A tryptophan, with a phenylalanine next to it in the chain, gives this site an aromatic patch among polar and charged loop residues. The target is an AA1-like domain-containing protein from Didymosphaeriaceae, and the binder is a nanobody. All structures and outcomes here are predictions, untested by experiment.

Target sequence: MHSQALLALAFSVLASASPTLQKRVSASITLFPDKNFGGAGYTIPFNIQGPTCVAATLPSSIDLKASSVRLSSHTGFNCRLVANRDCNIDHVNNATWFFNVDIPDLSTDDYMHMEDRVRSVTCTSV

Starting nanobody: QVQLQESGGGLVQAGGSLRLSCAASGSTISGLEAGWYRQAPGKQREFVAISFLQYTFYAGSVKGRFTISRDNAKNTVYLQMNSLEPEDTAVYYCNVVRNGRQYWGQGTQVTVSA

Predicted starting complex, target first:
Amino acid sequence: MHSQALLALAFSVLASASPTLQKRVSASITLFPDKNFGGAGYTIPFNIQGPTCVAATLPSSIDLKASSVRLSSHTGFNCRLVANRDCNIDHVNNATWFFNVDIPDLSTDDYMHMEDRVRSVTCTSV
Amino acid sequence: QVQLQESGGGLVQAGGSLRLSCAASGSTISGLEAGWYRQAPGKQREFVAISFLQYTFYAGSVKGRFTISRDNAKNTVYLQMNSLEPEDTAVYYCNVVRNGRQYWGQGTQVTVSA
């Protein structure tokens, strides 16, 4: 009993030094064709754990047309926008960083001038 | 407000190794996205590696040869470059993102001779 309890306590305490489990997050990101969340938005729902290409392609209504983006929540996940299909990053100008805010204007230097260039989206639980 | 200073570049023979350092001042980089990019003459600045939280990401051309790491106590980001090839010749820049703003170092030259 005591040595089993000590092993169980030591295992529980020492096992808690294992890598932190990533929470699964259910959320969405919405791409808008106009700045300031204008126009008909395209919503990408996802349920993910860790980095995931949540949209490898976009429909013609929003592919190469997004000017702003909104997140369903500002905690629990981050996303990045990619100028290539399949979430492929090749050059500095072809992806944003992982953001957790709404972006009313994708044309700025802070977002890599991604207006009208978005082709795919990666998000990750955090 | 974030100042970045790269170091560790130089001339190295093909097959060799270098370790680049990026010392940050003015703000902690703990929890921030940090990365390495490179630019060869006449080319666009290309992605090399990104560190964000426990996640790392690499360009396909360097995966398995390069390792990004950080030491938050020293407020420093590293790029370990192994099995260097002449095609790795470039100016290497570190980058940190804070509050939606990108900060860049001045770059360090890496030259890989055949």

Numbering is sequential along each chain rather than following an antibody scheme. Substitutions are always in the binder, and each variant is compared with the working design, the best so far.

## Variant 1: position 101

What does Arg101Trp do in CDR3?

Result: The variant ranks lower. Arg101 only grazes target Asp110, but tryptophan removes a positive charge near that acid, which may matter. The variant's placement is too uncertain to show new contacts.

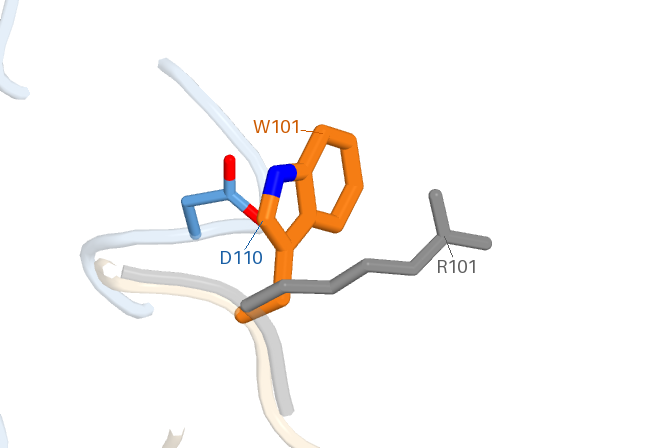
Arg101Trp overlaid on the earlier pose near target Asp110, with the old side chain gray, the new orange and the target blue. Only one of the repeated predictions is pictured each time, with dashes for its possible hydrogen bonds; the description keeps to bonds found in a majority of the models.

## Variant 2: positions 52 and 100

How do Phe52Ile in CDR2 and Gly100Asp in CDR3 fare together?

Result: Predicted affinity decreases. Phe52 rests against target Asn78 and Phe98, while Gly100 skims target Trp97 and Asp110. Losing a ring or bringing two acids together could be responsible, but no reliable pose emerges.

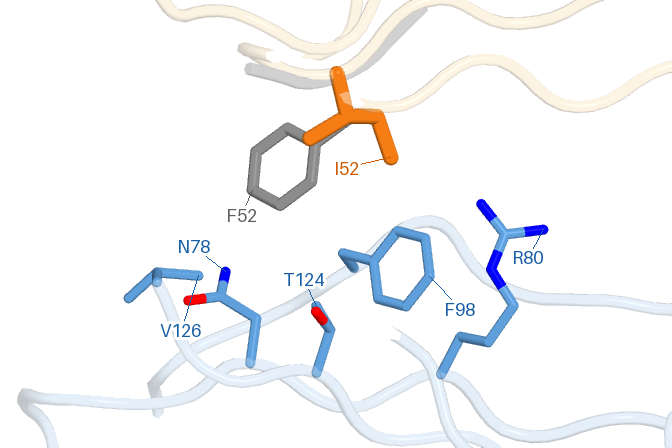
Phe52Ile overlaid on the earlier pose, near target Asn78 and Phe98.

## Variant 3: positions 52, 53 and 57

What follows from Phe52Leu, Leu53Met and Phe57Val in CDR2?

Result: This is a poorer predicted binder, with an uncertain pose. Both phenylalanines press on target Phe98, Phe57 also meets target Pro51, and Leu53 touches target Val126. Removing two rings plausibly thins this hydrophobic cluster.

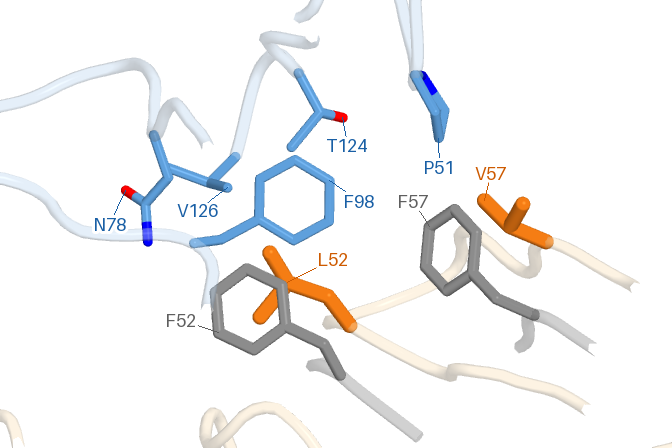
Phe52Leu and Phe57Val with target Pro51 and Phe98.

## Variant 4: position 33

What is the effect of Glu33Pro in CDR1?

Result: It is expected to hurt. Glu33 forms a salt bridge with target Arg80, lies against target Trp97 and hydrogen-bonds to the target's Phe98 backbone. Proline's side chain can make neither polar interaction, and the binder finds no dependable placement.

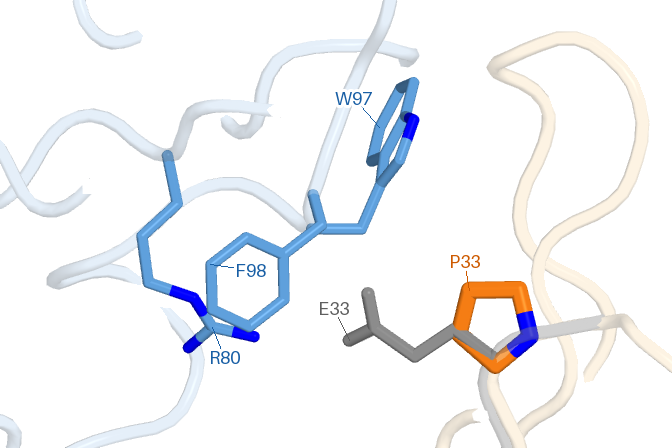
Glu33Pro overlaid on the earlier pose, near target Arg80, Trp97 and Phe98.

## Variant 5: positions 33, 50 and 55

What happens with Glu33His, Ile50Val and Tyr55Leu?

Result: The combination ranks lower. In CDR2, Ile50 brushes target Arg80, while Tyr55 lies on target Pro51 and hydrogen-bonds to the target's Ser125 backbone. Tyr55's ring and hydroxyl go along with Glu33's charge, and the doubtful pose singles out no cause.

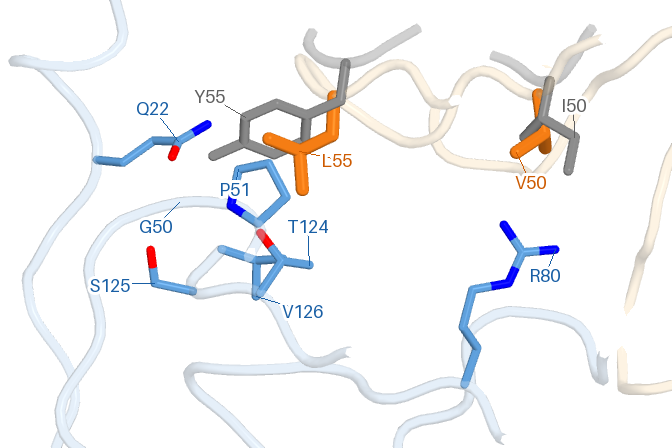
Tyr55Leu and Ile50Val with target Pro51, Arg80 and Ser125.

## Variant 6: positions 33, 50 and 52

How does the binder respond to Glu33Asp, Ile50Tyr and Phe52Tyr?

Result: Predicted affinity falls. Aspartate keeps the charge but has less reach toward target Arg80, and the tyrosines add bulk and hydroxyls nearby. Either could disturb the fit, though the new contacts are unresolved.

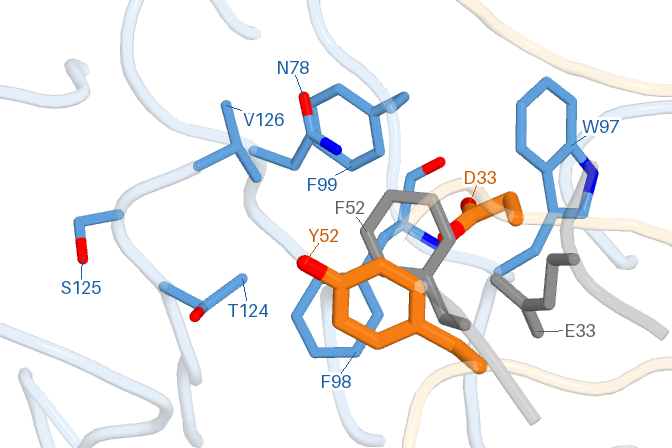
Phe52Tyr and Glu33Asp with target Asn78, Trp97 and Phe98.

## Variant 7: positions 33, 54 and 97

What do Glu33Gln, Gln54Ser and Val97Pro do together?

Result: They are predicted to destabilize the complex, leaving its pose unclear. Gln54 in CDR2 scarcely reaches target Gln22, whereas binder Val97 in CDR3 sits against target Trp97. Proline might distort that contact, but the salt bridge to target Arg80 is also given up.

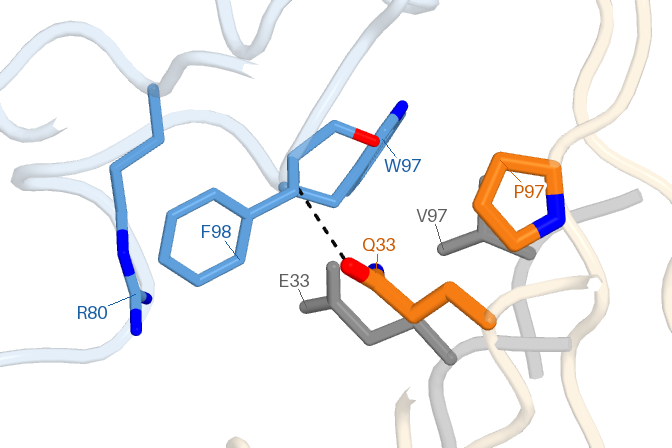
Glu33Gln and Val97Pro with target Arg80, Trp97 and Phe98.

## Variant 8: position 53

What does Leu53Val do in CDR2?

Result: The variant ranks higher and becomes the working design. Valine, like leucine, makes a hydrophobic contact with target Val126, so this contact alone does not explain the gain.

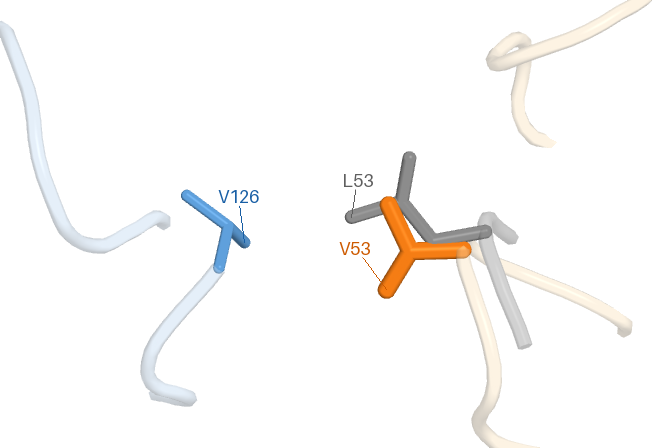
Leu53Val with target Val126.

## Variant 9: position 33

How does Glu33Gln fare alone?

Result: Predicted affinity decreases sharply, and no trustworthy pose remains. Glutamine has nearly glutamate's shape but no charge, suggesting that this working design relies on the salt bridge to target Arg80.

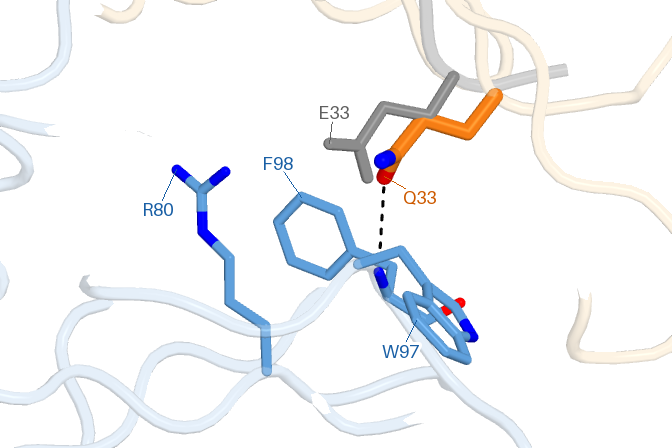
Glu33Gln with target Arg80, Trp97 and Phe98.

## Variant 10: positions 50, 52 and 55

What comes of Ile50Leu, Phe52Leu and Tyr55Ala?

Result: The variant ranks far lower. In the working design, Phe52 also reaches target Thr124 and Val126, and Tyr55 covers target Gly50 and Pro51 while hydrogen-bonding to target Gln22. Smaller side chains probably cover less of this surface, although their placement is uncertain.

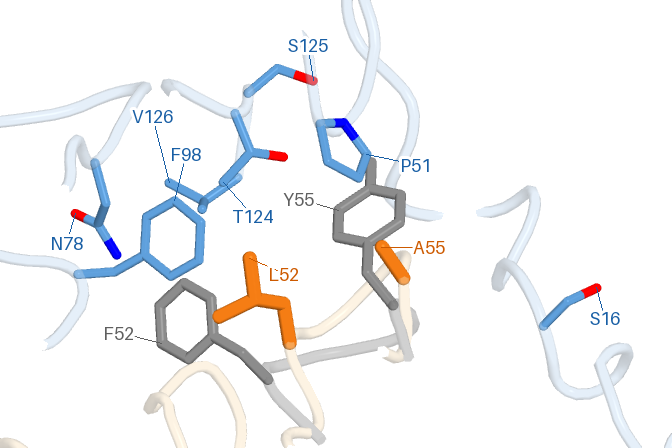
Tyr55Ala and Phe52Leu with target Pro51, Phe98 and Thr124.

## Variant 11: positions 33, 50 and 97

What is the effect of Glu33Tyr, Ile50Phe and Val97Thr?

Result: This is a much poorer predicted binder, without a convincing pose. Two rings arrive near target Arg80, its acidic partner disappears, and a hydroxyl enters the nonpolar contact with target Trp97. Any of these could contribute.

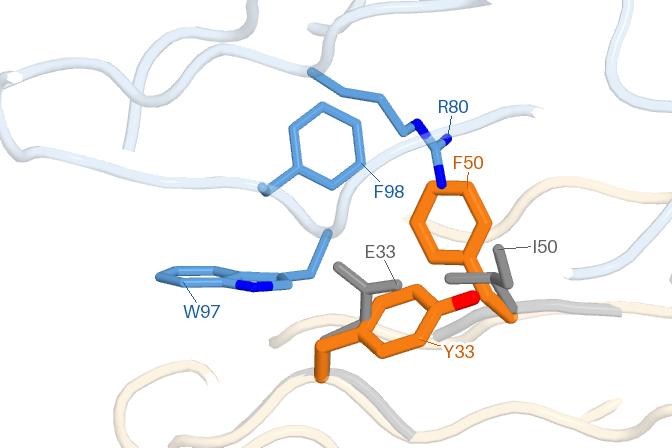
Glu33Tyr and Ile50Phe overlaid on the earlier pose, near target Arg80 and Phe98.

## Variant 12: position 50

What does Ile50Tyr do by itself?

Result: It is expected to hurt badly. Ile50 makes only glancing contact with target Arg80, yet that need not mean there is room for a ring. Crowding is plausible, though the pose is too doubtful to confirm it.

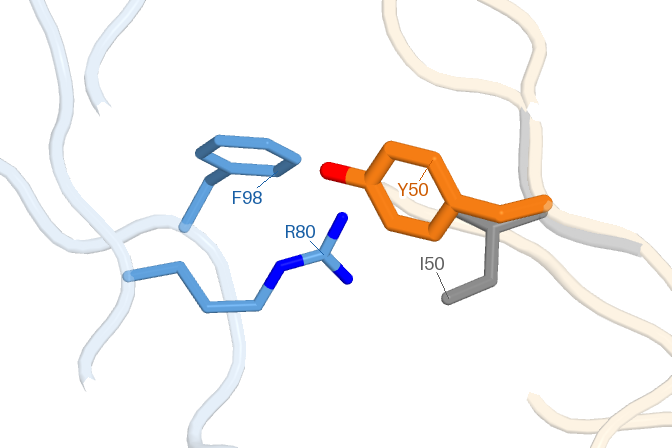
Ile50Tyr overlaid on the earlier pose, near target Arg80 and Phe98.

## Variant 13: positions 100 and 102

How do Gly100Ser and Gln102Pro fare in CDR3?

Result: Predicted affinity increases, and both are carried forward. Gly100 and Gln102 only skim target Asp110 and Met112, respectively. Ser100 now touches and hydrogen-bonds to target Tyr111, Pro102 rests on target Trp97, and binder Arg101 gains a salt bridge with target Asp110. Both substitutions may stiffen the loop, but their shares cannot be separated.

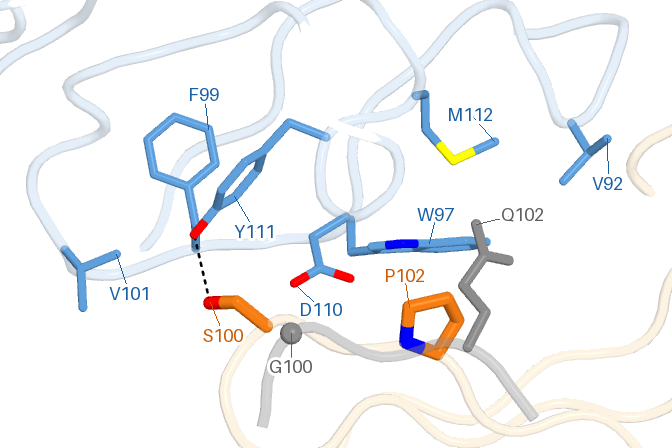
Gly100Ser and Gln102Pro with target Trp97, Asp110 and Tyr111.

## Variant 14: positions 97, 101 and 102

What happens with Val97Phe, Arg101Asn and Pro102Trp?

Result: The variant ranks much lower and cannot be placed reliably. Large rings replace two compact residues lying against target Trp97, and asparagine cannot form the salt bridge with target Asp110. Crowding and lost charge are both possible causes.

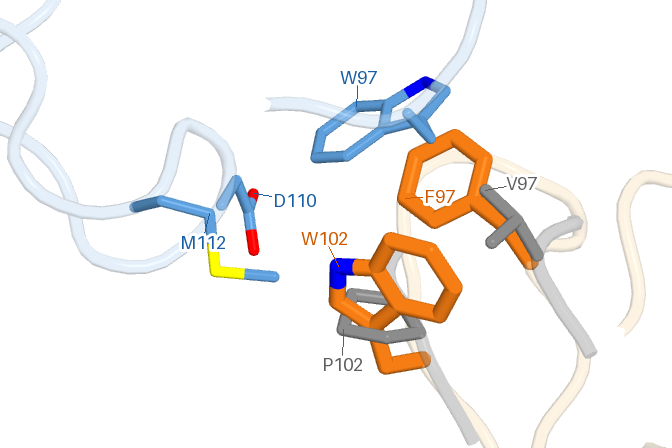
Pro102Trp and Val97Phe with target Trp97, Asp110 and Met112.

## Variant 15: positions 55, 101 and 102

What follows from Tyr55Pro, Arg101Lys and Pro102Ser?

Result: They are predicted to destabilize the complex greatly. Lysine keeps a positive charge for target Asp110, but the tyrosine covering target Gly50 and Pro51 goes, as does the proline on target Trp97. Lost packing may contribute, though the pose is unresolved.

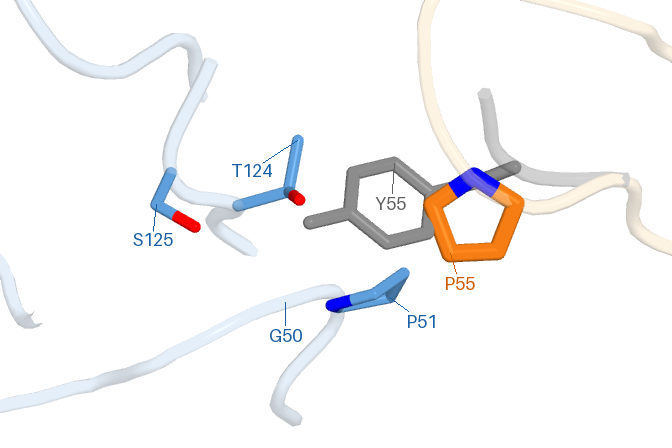
Tyr55Pro overlaid on the earlier pose, near target Gly50 and Pro51.

## Variant 16: position 52

How does Phe52Ile fare alone?

Result: Predicted affinity drops steeply. Isoleucine still meets target Asn78 and Phe98 but loses phenylalanine's contacts with target Thr124 and Val126. Hydrophobicity alone seems insufficient without the ring's reach.

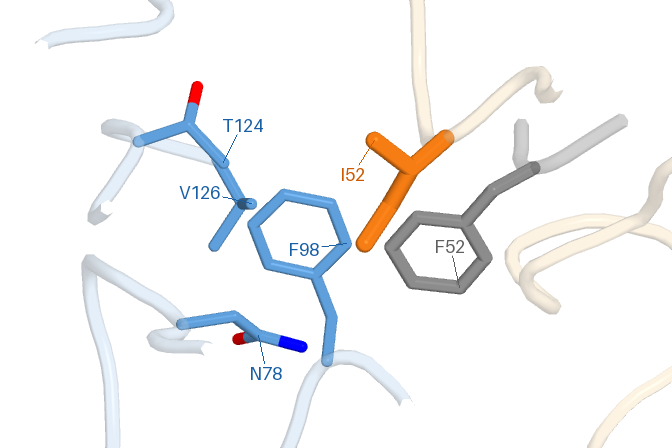
Phe52Ile with target Asn78, Phe98, Thr124 and Val126.

## Variant 17: positions 33, 53 and 58

What do Glu33Gln, Val53Leu and Tyr58Val do together?

Result: The variant is a better predicted binder and becomes the working design. Glu33 no longer bridges to target Arg80 by this stage, which may explain why glutamine is now tolerated. Gln33 keeps the hydrogen bond to the target's Phe98 backbone and packs against that residue instead of target Trp97. Leu53 retains the contact with target Val126, and Val58 in CDR2 grazes target Ile89, where Tyr58 had no steady contact.

The binder also shifts. Its framework residues Tyr37 and Arg45 move from target Val92 to Met112, and its Gln44 from target His91 to His113. No single substitution can take the credit.

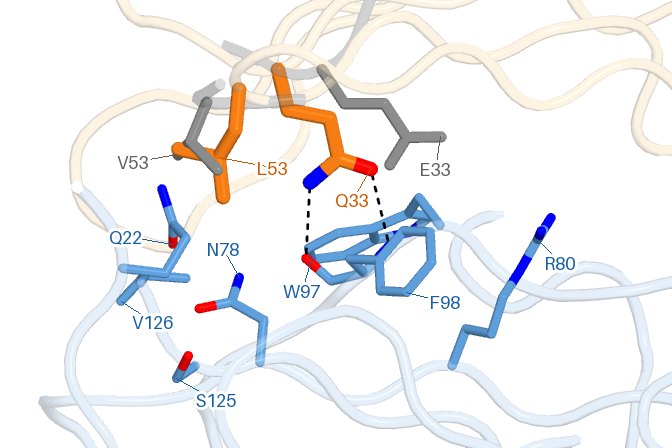
Glu33Gln and Val53Leu with target Arg80, Phe98 and Val126.

## Variant 18: position 55

What is the effect of Tyr55Val?

Result: The variant ranks far lower, with no credible pose. Tyr55 lies against target Pro51, and aromatic rings pair well with proline. Valine probably cannot supply that broad face.

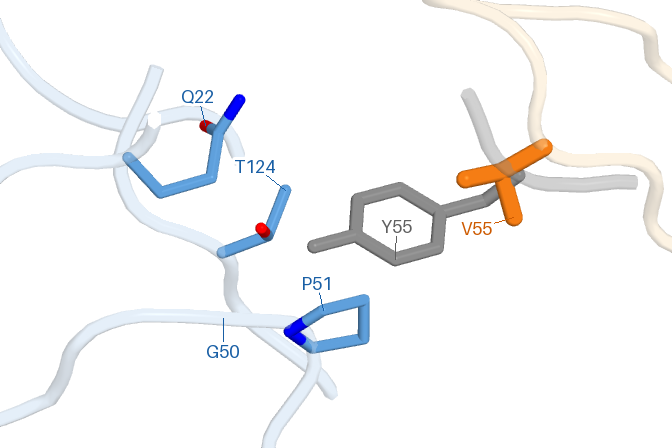
Tyr55Val overlaid on the earlier pose, near target Gly50 and Pro51.

## What the target wants

Variant 17 is the best overall, ranking far above the start with a confidently predicted interface. It carries Glu33Gln, Tyr58Val, Gly100Ser and Gln102Pro, with position 53 back to leucine.

Final nanobody: QVQLQESGGGLVQAGGSLRLSCAASGSTISGLQAGWYRQAPGKQREFVAISFLQYTFVAGSVKGRFTISRDNAKNTVYLQMNSLEPEDTAVYYCNVVRNSRPYWGQGTQVTVSA

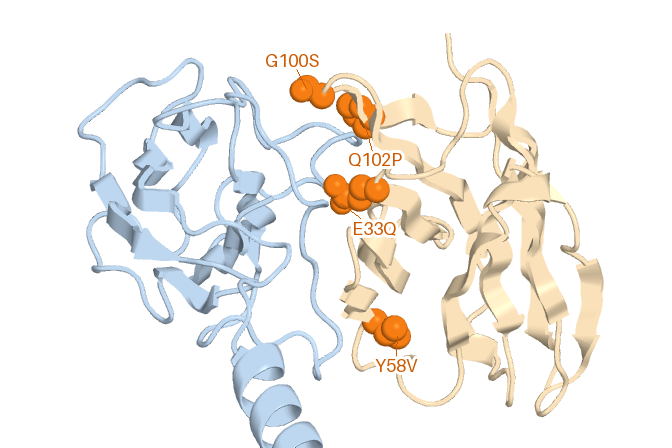
The final complex, with the target pale blue, the binder pale orange and side chains that differ from the start as orange spheres.

The predictions favor aromatic CDR2 residues: Phe52 spanning target Asn78, Phe98, Thr124 and Val126, and Tyr55 on target Pro51. Binder Phe57 joins this cluster, though it is never changed alone. Binder position 53 suits valine or leucine against target Val126, and position 33 suits a hydrogen-bond partner for the target's Phe98 backbone, with the need for charge apparently depending on context.

Around target Trp97, the favored binder residues are the aliphatic Ile50, Val97 and Pro102. Binder Ser100 supplies a hydrogen bond, finally to target Asn100, and every variant replacing binder Arg101 ranks lower. The unchanged framework contributes too, with Tyr37, Arg45 and Trp104 against target Met112, Phe47 against target Ile89, and Lys63 pairing with target Asp90.

The predictions disfavor trading the rings at binder positions 52 and 55 for aliphatic side chains, placing proline at 33, or introducing bulky aromatics at 50 or 101.